# Mutating a nanobody against a rhodanese domain-containing protein

The starting design is a 120-residue nanobody that meets its target, a rhodanese domain-containing protein, with all three CDR loops.

Target sequence: MSNVSRRGFIGASMAGLALASSAKAGVITSDIDAGALRPSKTTPLGLYLSPTAAHKAMQQDPEILFVDVRDPIEITFVGHPEGLDRIVPLMVATHRVDPRSGQYRMAQNPNVVAEFEALLREKGKSKADPLFVTCRSGSRSAHAVRVLIQAGFTNVWNLTEGFEGDTNDQGARALNGWRNAGLPWGYQLAPGVAWQRPAG

Starting design: EVQLVESGGGLVQAGGSLRLSCAASGFSNSIYVITWYRQAPGKEREWVAAIDDLGITYYADSVKGRFTISRDNSKNTVYLQMNSLKPEDTAVYYCNVRILGMLVDVYDYWGQGTQVTVSS

Structure prediction before any mutation:
């Protein structure tokens, strides 16, 4: 018998009537202490998930949409979570280098909201249906979520640890994240997951 | 180039108010979050309020309802209005910008800090 009690379902409702229709979209419960988050990972709705909680929720409700906002090149070389519905990059790398940081600049995807809206239409979902957004370590996905909230999305969650997680003091991504949590991941894209770029 | 210069710190009695300013330039085309941090002697630096490039604001629980962050784009300045100040608000206050849009996830820039002292 599992000792993990589930609160957040309609509580201890009357068993007789509720059981006839108990197969409802699960209540998604955050396991993240919002007060511990850096502002770059926060969102106005305050909806946050660890990789483990997000994975569990999607196992219970496979209809939850799961989107990665990393650059496709990151997907190619680093891998991605199993179960993605789509890659919708927030930004993509360019050949230009920022002289202050010595790193390649990324260019924003101007169509990010439209591409999320197109995914909703394709899957028969609304802006009120659950949507999980991940990136490398939670900051890009937080920004994507903020932009989506301004566009009327009301049930959009940030995976605050992302796929690779945060860096430690030596700069290694060994602290948290989907892959470090041992959750299913790989390099190969399932049909329909690849970035759906707008026709030129 | 990115530049952050804080001002407006000083000595104030408990219950009083101060407004901090951060002159912030050099990142107008970037996705960013500007955050006020504070550090009291012997304590770790902690964030208190933030505003992003979309204008969305965030507050730590300890200051919610007392502090207000705002931005004046015409002056490239971010403000922290601090009301109902308490002795525990005494700290050096730093302006930080975290910029997204480089291949490494984020890059932080820090100002020099401004001292706020709240007497009881």
């Amino acid at each position: 018998m599992s000792n993990v009690s589930r609160r957040g379902f309609i509580g201890a409702s009357m068993a007789g009537l509720a059981l006839a229709s108990s197969a409802k979209a699960g209540v998604i419960t955050s396991d993240i202490d919002a007060g511990a988050l850096r502002p770059s990972k926060t969102t106005p709705l305050g909806l946050y998930l660890s990789p483990t909680a997000a994975h569990k929720a999607m196992q219970q409700d496979p209809e939850i949409l799961f989107v990665d906002v990393r650059d496709p090149i990151e997907i190619t070389f680093v891998g991605h979570p199993e179960g993605l519905d789509r890659i919708v990059p927030l930004m993509v790398a360019t050949h230009r280098v920022d002289p202050r940081s010595g790193q390649y600049r990324m260019a924003q995807n101007p169509n990010v909201v439209a591409e999320f809206e197109a995914l909703l239409r394709e899957k028969g979902k609304s802006k009120a249906d659950p949507l999980f957004v991940t990136c490398r370590s939670g900051s890009r996905s937080a920004h994507a979520v903020r932009v989506l909230i301004q566009a009327g999305f009301t049930n959009v969650w940030n995976l605050t640890e992302g796929f690779e997680g945060d860096t430690n003091d030596q700069g290694a991504r060994a602290l948290n994240g989907w892959r470090n949590a041992g959750l299913p991941w790989g390099y190969q894209l399932a049909p329909g997951v690849a970035w759906q770029r707008p026709a030129g | 180039e990115v530049q952050l210069v804080e001002s407006g710190g000083g000595l104030v009695q408990a219950g009083g108010s101060l407004r901090l300013s951060c002159a912030a330039s050099g990142f107008s085309n970037s996705i960013y979050v500007i955050t006020w941090y504070r550090q009291a002697p012997g304590k770790e630096r902690e964030w208190v309020a933030a505003i992003d490039d979309l204008g969305i604001t965030y507050y730590a629980d300890s200051v919610k309802g007392r502090f207000t962050i705002s931005r004046d784009n015409s002056k490239n300045t971010v403000y922290l209005q601090m009301n109902s100040l308490k002795p525990e608000d005494t700290a050096v206050y730093y302006c930080n910008v975290r910029i997204l849009g480089m291949l490494v996830d984020v890059y932080d820039y820090w100002g020099q800090g401004t001292q706020v002292t709240v007497s009881s």

Numbering runs sequentially along each chain. In CDR1, I31 rests against target L90, Q108 and H143. In CDR2, D52 pairs with target R146, and L54 lies along the same helix. Framework W47 sits on target P39, while CDR3 reaches from target R38 and S40 across to Y104, M106 and R173.

All structures and binding effects here are computed estimates, and none has been tested experimentally. Each round mutates the working design, meaning the best nanobody so far.

## Round 1: L103R+V104S

Q: What does L103R+V104S do to affinity for the target?

A: It sharply lowers predicted affinity, so the starting design stays. Binder L103 lies against target Y104, their backbones hydrogen-bonded, while binder V104 only grazes target R136. The variant cannot be placed reliably. Losing a hydrophobic contact may be responsible, but the two mutations are not separated.

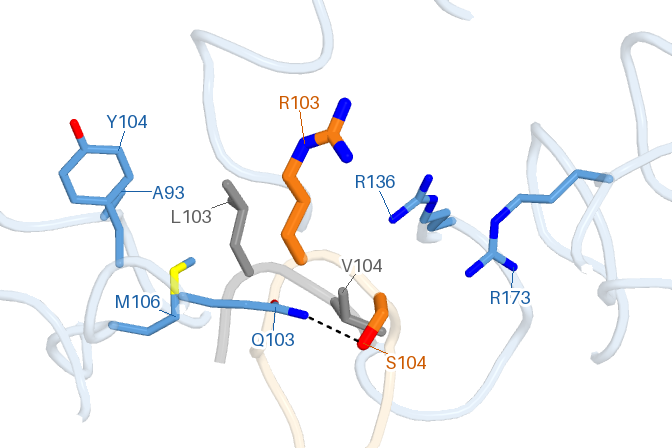
L103R+V104S near target Y104, M106 and R136, with old side chains gray, new ones orange and target residues blue. Here and below, any dashes link polar atoms that lie close in one sampled model; the text goes by what most predictions agree on, which may be fewer bonds.

## Round 2: D53K

Q: Suppose I introduce D53K. What happens to binding?

A: Predicted binding increases, and D53K enters the working design. The aspartate only brushes target H143, and the lysine only brushes target Q108, so direct contacts explain little. Neighbouring binder D52 gains packing against target R146, which suggests an indirect benefit.

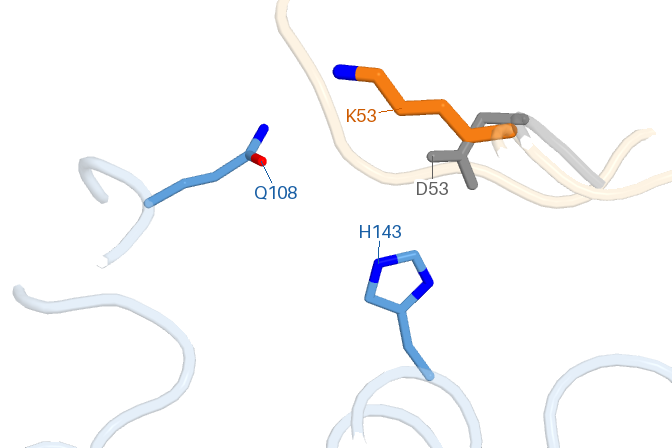
D53K beside target Q108 and H143.

## Round 3: L54Y

Q: What does L54Y do to the strength of the complex?

A: It greatly weakens the modelled complex and is dropped. The leucine nestles among target H143, R146, V147 and Q150. With tyrosine, no dependable pose emerges; a rigid ring with a polar tip may fit this helix face poorly.

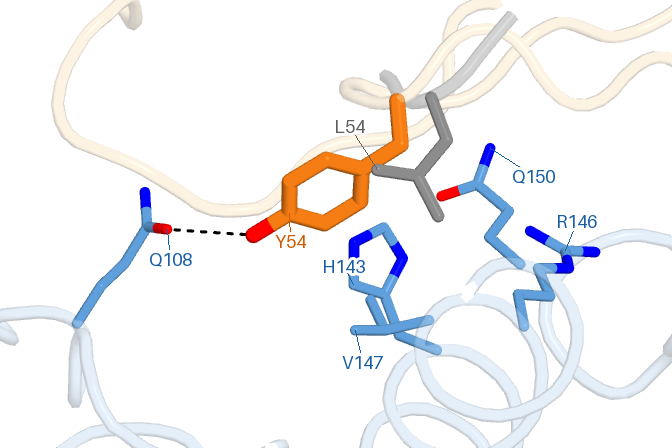
L54Y with target H143, R146, V147 and Q150.

## Round 4: L103I+D108E

Q: Tell me, how does L103I+D108E affect affinity?

A: Predicted affinity falls steeply, and neither mutation is kept. Binder L103 contacts target Y104 and M106, and binder D108 forms a salt bridge with target R38. The variant's placement is uncertain. Both substitutions preserve chemical character, so altered branching or reach could be the problem, at either position.

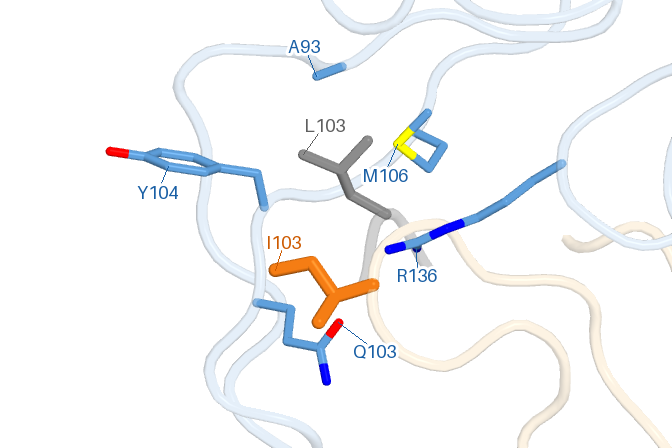
L103I near target Q103, Y104 and M106.

## Round 5: L54Q

Q: If I introduce L54Q, what happens to binding?

A: Binding is predicted to decrease greatly, so L54 stays. No trustworthy pose shows what replaces its contacts with the target helix. Glutamine is close to leucine in size but polar, suggesting that the patch around target V147 prefers a hydrocarbon side chain.

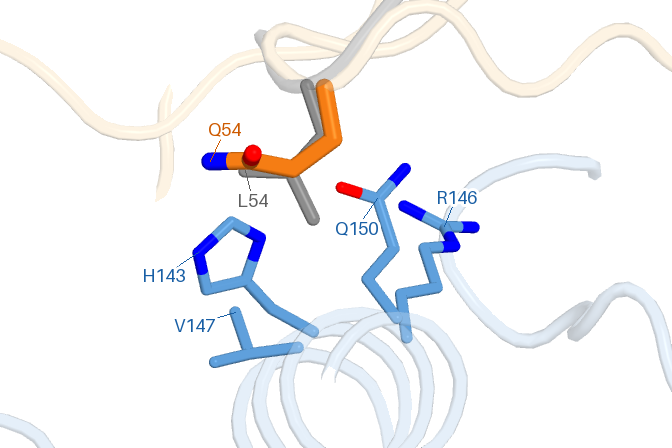
L54Q among target H143, R146, V147 and Q150.

## Round 6: V33I+D105S

Q: What does V33I+D105S do to the strength of the complex?

A: It is predicted to weaken it severely, and the pair is discarded. Beforehand, binder V33 touches target S40 and binder D105 forms a salt bridge with target R173. Afterwards the nanobody sits differently, and neither new residue holds a steady contact. Added bulk, lost charge or both may displace it.

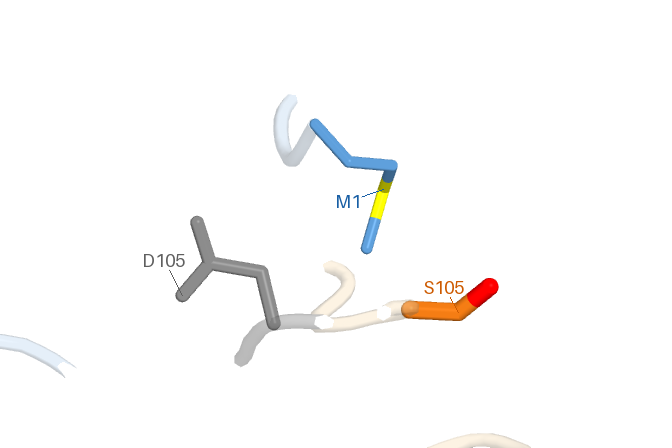
D105S with target M1, the old binder laid onto the new pose.

## Round 7: K53R+L54S

Q: What does K53R+L54S do to affinity?

A: It lowers expected affinity a great deal and is not retained. Binder K53 scarcely reaches target Q108, whereas L54 is well seated on the target helix. The variant has no reliable placement. Losing leucine is a plausible cause given rounds 3 and 5, though arginine may contribute.

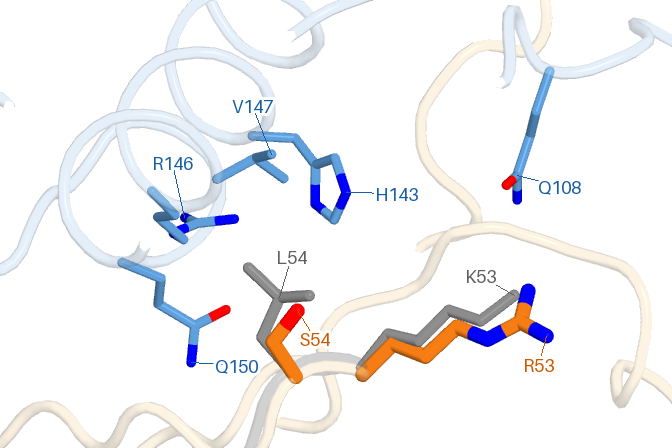
K53R+L54S near target Q108, H143, R146 and V147.

## Round 8: G101M+D105Y

Q: Say I introduce G101M+D105Y. What happens to binding?

A: Computed binding drops sharply, leaving the working design unchanged. Binder G101 shares a backbone hydrogen bond with target M106, and D105 pairs with target R173. The new contacts cannot be determined with confidence. Methionine may restrict a backbone shape that glycine allows, and tyrosine removes the negative charge; either could matter.

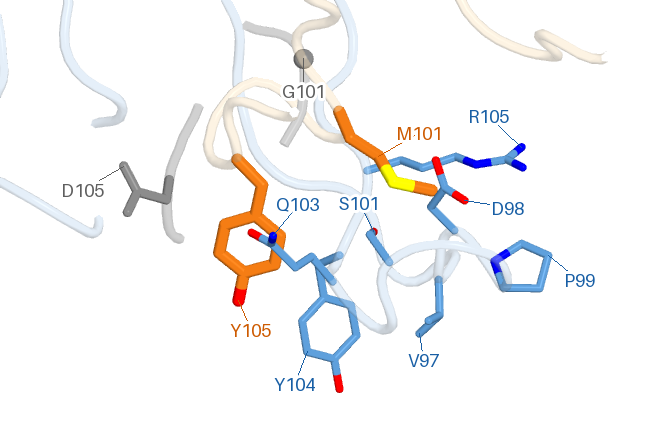
G101M+D105Y laid onto the earlier pose, near target D98, Q103, Y104 and R105.

## Round 9: L103D

Q: How does L103D change the strength of the complex?

A: The predicted complex is far weaker, so leucine stays. No convincing pose is found for the variant. Short, charged aspartate is probably a poor substitute for leucine against the aromatic ring of target Y104 and the nonpolar side chain of target M106.

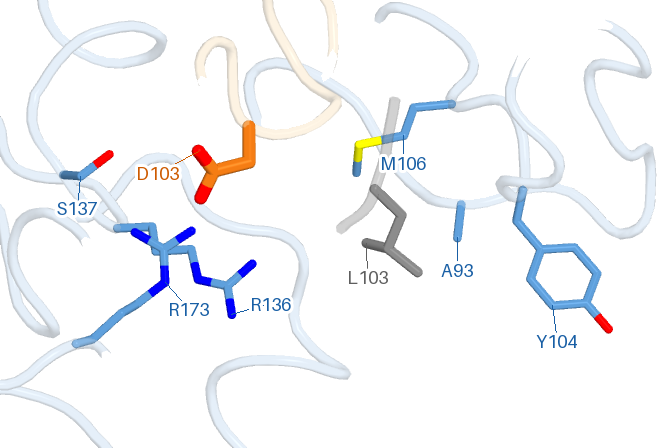
L103D laid onto the earlier pose, beside target Y104, M106 and R136.

## Round 10: D105F

Q: What does D105F do to affinity for the target?

A: It lowers modelled affinity steeply and is set aside. Phenylalanine cannot reproduce the salt bridge to target R173, and the variant's position is unresolved. This isolated mutation, consistent with rounds 6 and 8, suggests that the negative charge matters.

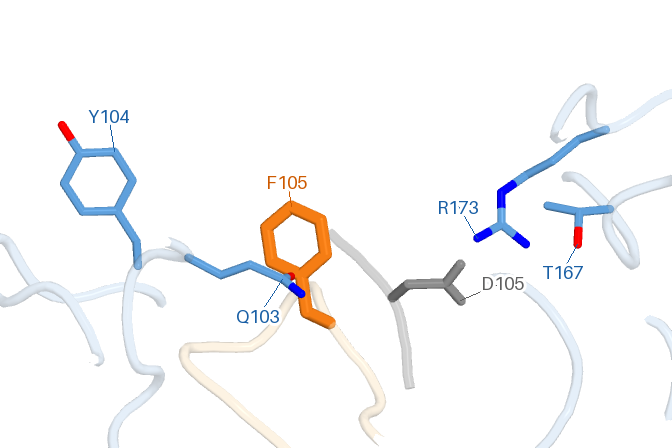
D105F laid onto the earlier pose, near target Q103, T167 and R173.

## Round 11: L100G

Q: What happens to binding if I introduce L100G?

A: Predicted binding decreases greatly, and L100 is retained. Leucine rests on target S139 and R140, while the glycine variant yields no clear pose. Removing the side chain probably sacrifices that packing and may also loosen CDR3.

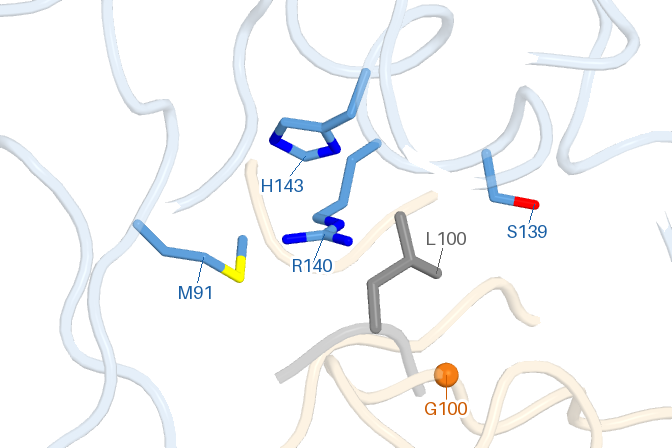
L100G with target M91, S139, R140 and H143.

## Round 12: R98E

Q: What does R98E do to the strength of the complex?

A: It strengthens the modelled complex and joins the working design. The arginine hydrogen-bonds to target S40 but puts a positive charge close to target R38. Glutamate keeps a hydrogen bond to S40 and adds one to its backbone, while the charge reversal probably relieves repulsion.

Other contacts shift too. Binder M102 gains packing on target M106 and a backbone hydrogen bond to target R136, while a few contacts disappear, including that of binder I56 with target R146.

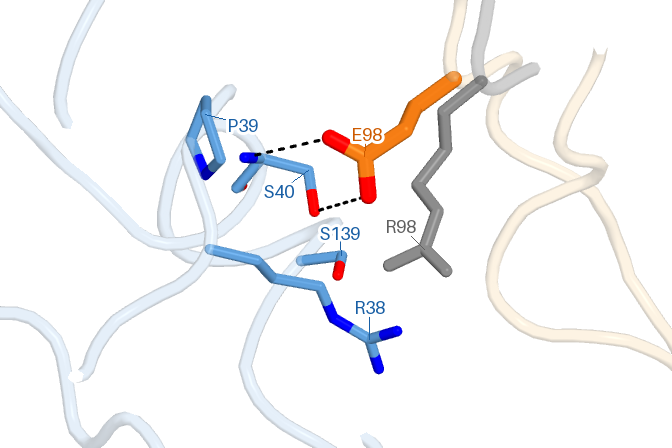
R98E beside target R38, P39 and S40.

## Round 13: G26E+L54Y

Q: Tell me, what does G26E+L54Y do to affinity?

A: It greatly lowers predicted affinity, and both mutations are dropped. Where glycine only skims target R100, glutamate forms a salt bridge. Tyrosine keeps leucine's contacts with target H143 and V147 but loses R146 and Q150. Since L54Y alone fares badly in round 3, it is the likelier cause; the effect of G26E alone is unknown.

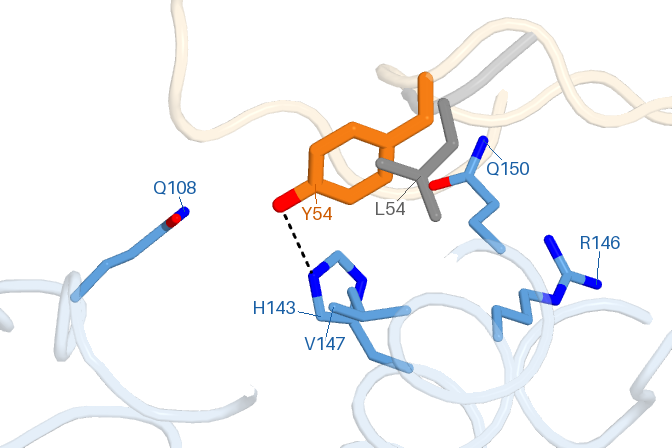
L54Y alongside target H143, R146, V147 and Q150.

## Round 14: I31L

Q: Suppose I introduce I31L. What happens to binding?

A: Predicted binding stays about the same, and the working design keeps I31. Leucine covers the same target residues, L90, Q108 and H143, so this patch appears to accept either branching pattern. Elsewhere, binder I56 regains target R146, and binder D105 loses a salt bridge with target R136.

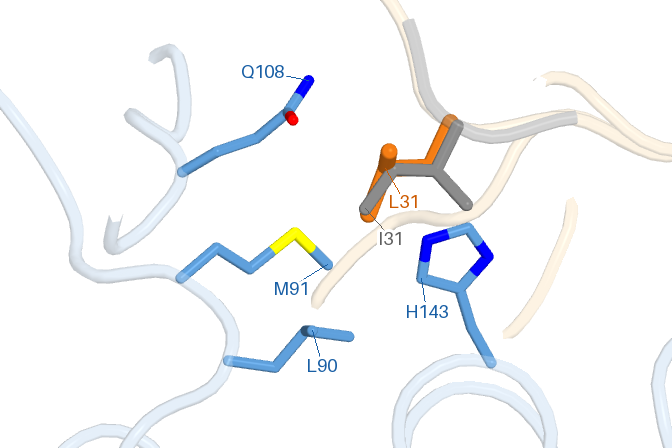
I31L with target L90, M91, Q108 and H143.

## Round 15: D52G

Q: What does D52G do to the strength of the complex?

A: It weakens the computed complex greatly, so D52 stays. Aspartate both lies against target R146 and pairs with its charge, whereas glycine makes no lasting contact. Binder V33 also loses target P39 and S40. A new backbone hydrogen bond from binder L54 to target Q150 apparently cannot compensate.

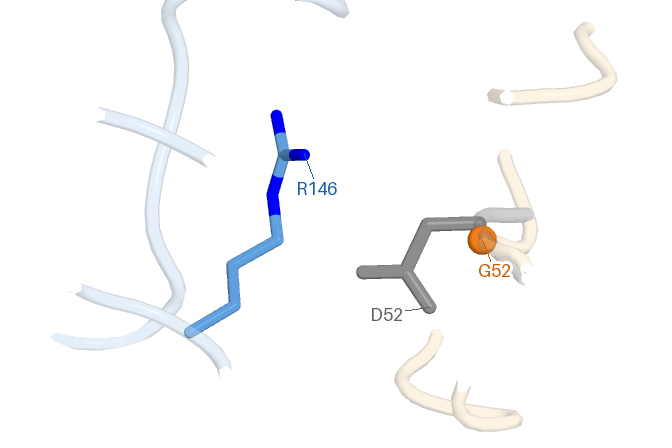
D52G beside target R146.

## Round 16: Y58V+M102F

Q: What does Y58V+M102F do to affinity for the target?

A: It raises predicted affinity, and both mutations are carried forward. Valine gives up tyrosine's packing on target T43 and P44 and its hydrogen bond to target R146, although binder I56 now leans on that arginine. Phenylalanine preserves methionine's contact with target M106 and backbone hydrogen bond to target R136, and also reaches target E74. The ring may fill this space better, but neither mutation is tested alone.

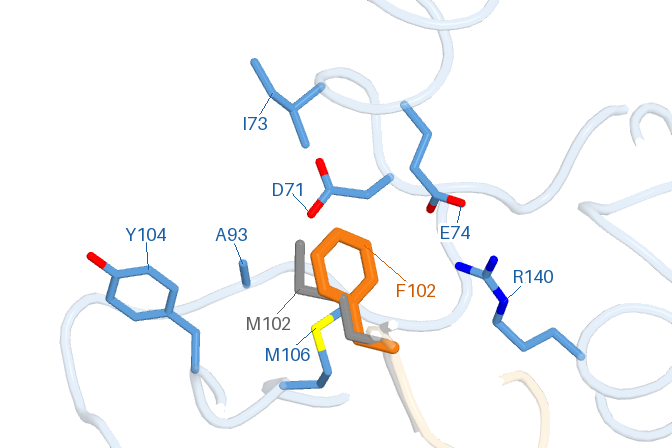
M102F among target I73, E74, Y104 and M106.

## Round 17: L100A

Q: If I introduce L100A, what happens to binding?

A: Binding is expected to decrease, and the mutation is not kept. Leucine spans target M91, S139 and R140, while alanine holds none of them steadily. Binder E98 also loses its hydrogen bond to the backbone of target S40. As with glycine, the replacement seems too small.

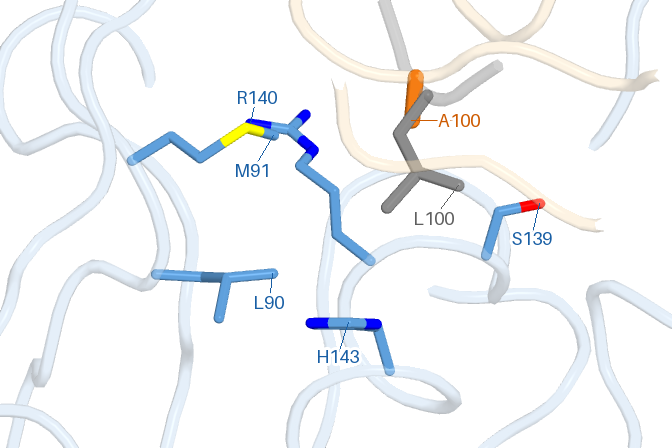
L100A near target M91, S139 and R140.

## Round 18: I31A

Q: What does I31A do to the strength of the complex?

A: It weakens the predicted complex, so I31 remains. Alanine still touches target H143 but no longer reaches L90 or Q108. Together with the tolerance for leucine, this suggests that hydrophobic bulk matters more here than exact shape.

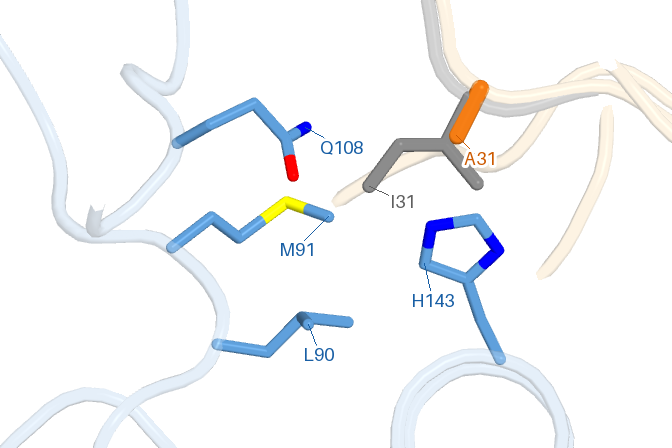
I31A with target L90, Q108 and H143.

## The final design

The best design comes from round 16 and carries D53K+Y58V+R98E+M102F. It is predicted to bind far better than the start, with a confidently modelled interface.

Final sequence: EVQLVESGGGLVQAGGSLRLSCAASGFSNSIYVITWYRQAPGKEREWVAAIDKLGITVYADSVKGRFTISRDNSKNTVYLQMNSLKPEDTAVYYCNVEILGFLVDVYDYWGQGTQVTVSS

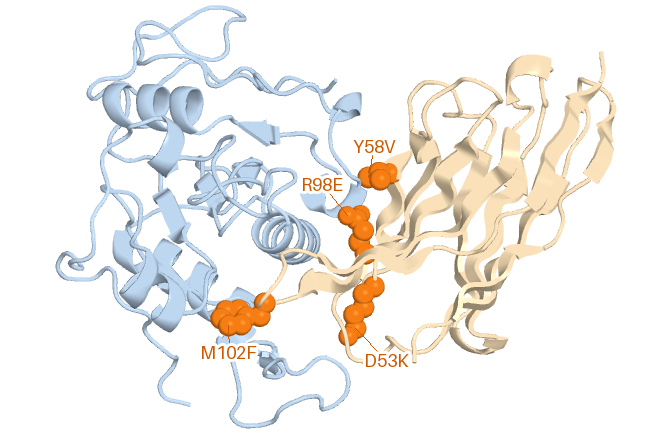
The whole final complex, with the target pale blue, the binder pale orange and the side chains of D53K+Y58V+R98E+M102F as orange spheres.

## What this target wants from a binder

The predictions favor acidic side chains facing the target's arginines. In the final model, binder D52 pairs with target R146, binder D105 with target R173, and binder E98 and D108 with target R38. The preference is local, since lysine does better than aspartate at peripheral binder position 53.

They also favor substantial aliphatic side chains between those charges: L54 on the target helix around V147, L100 against target M91, S139 and R140, and L103 by the target loop containing Q103. Binder position 31 accepts isoleucine or leucine. F102, against target E74 and M106, is favored in combination with V58.

The models argue against a positive charge at binder position 98, removing the acid at 52 or 105, and trimming 31 or 100 to a tiny residue. They likewise disfavor polar or aromatic replacements for binder L54 and a charged replacement for binder L103.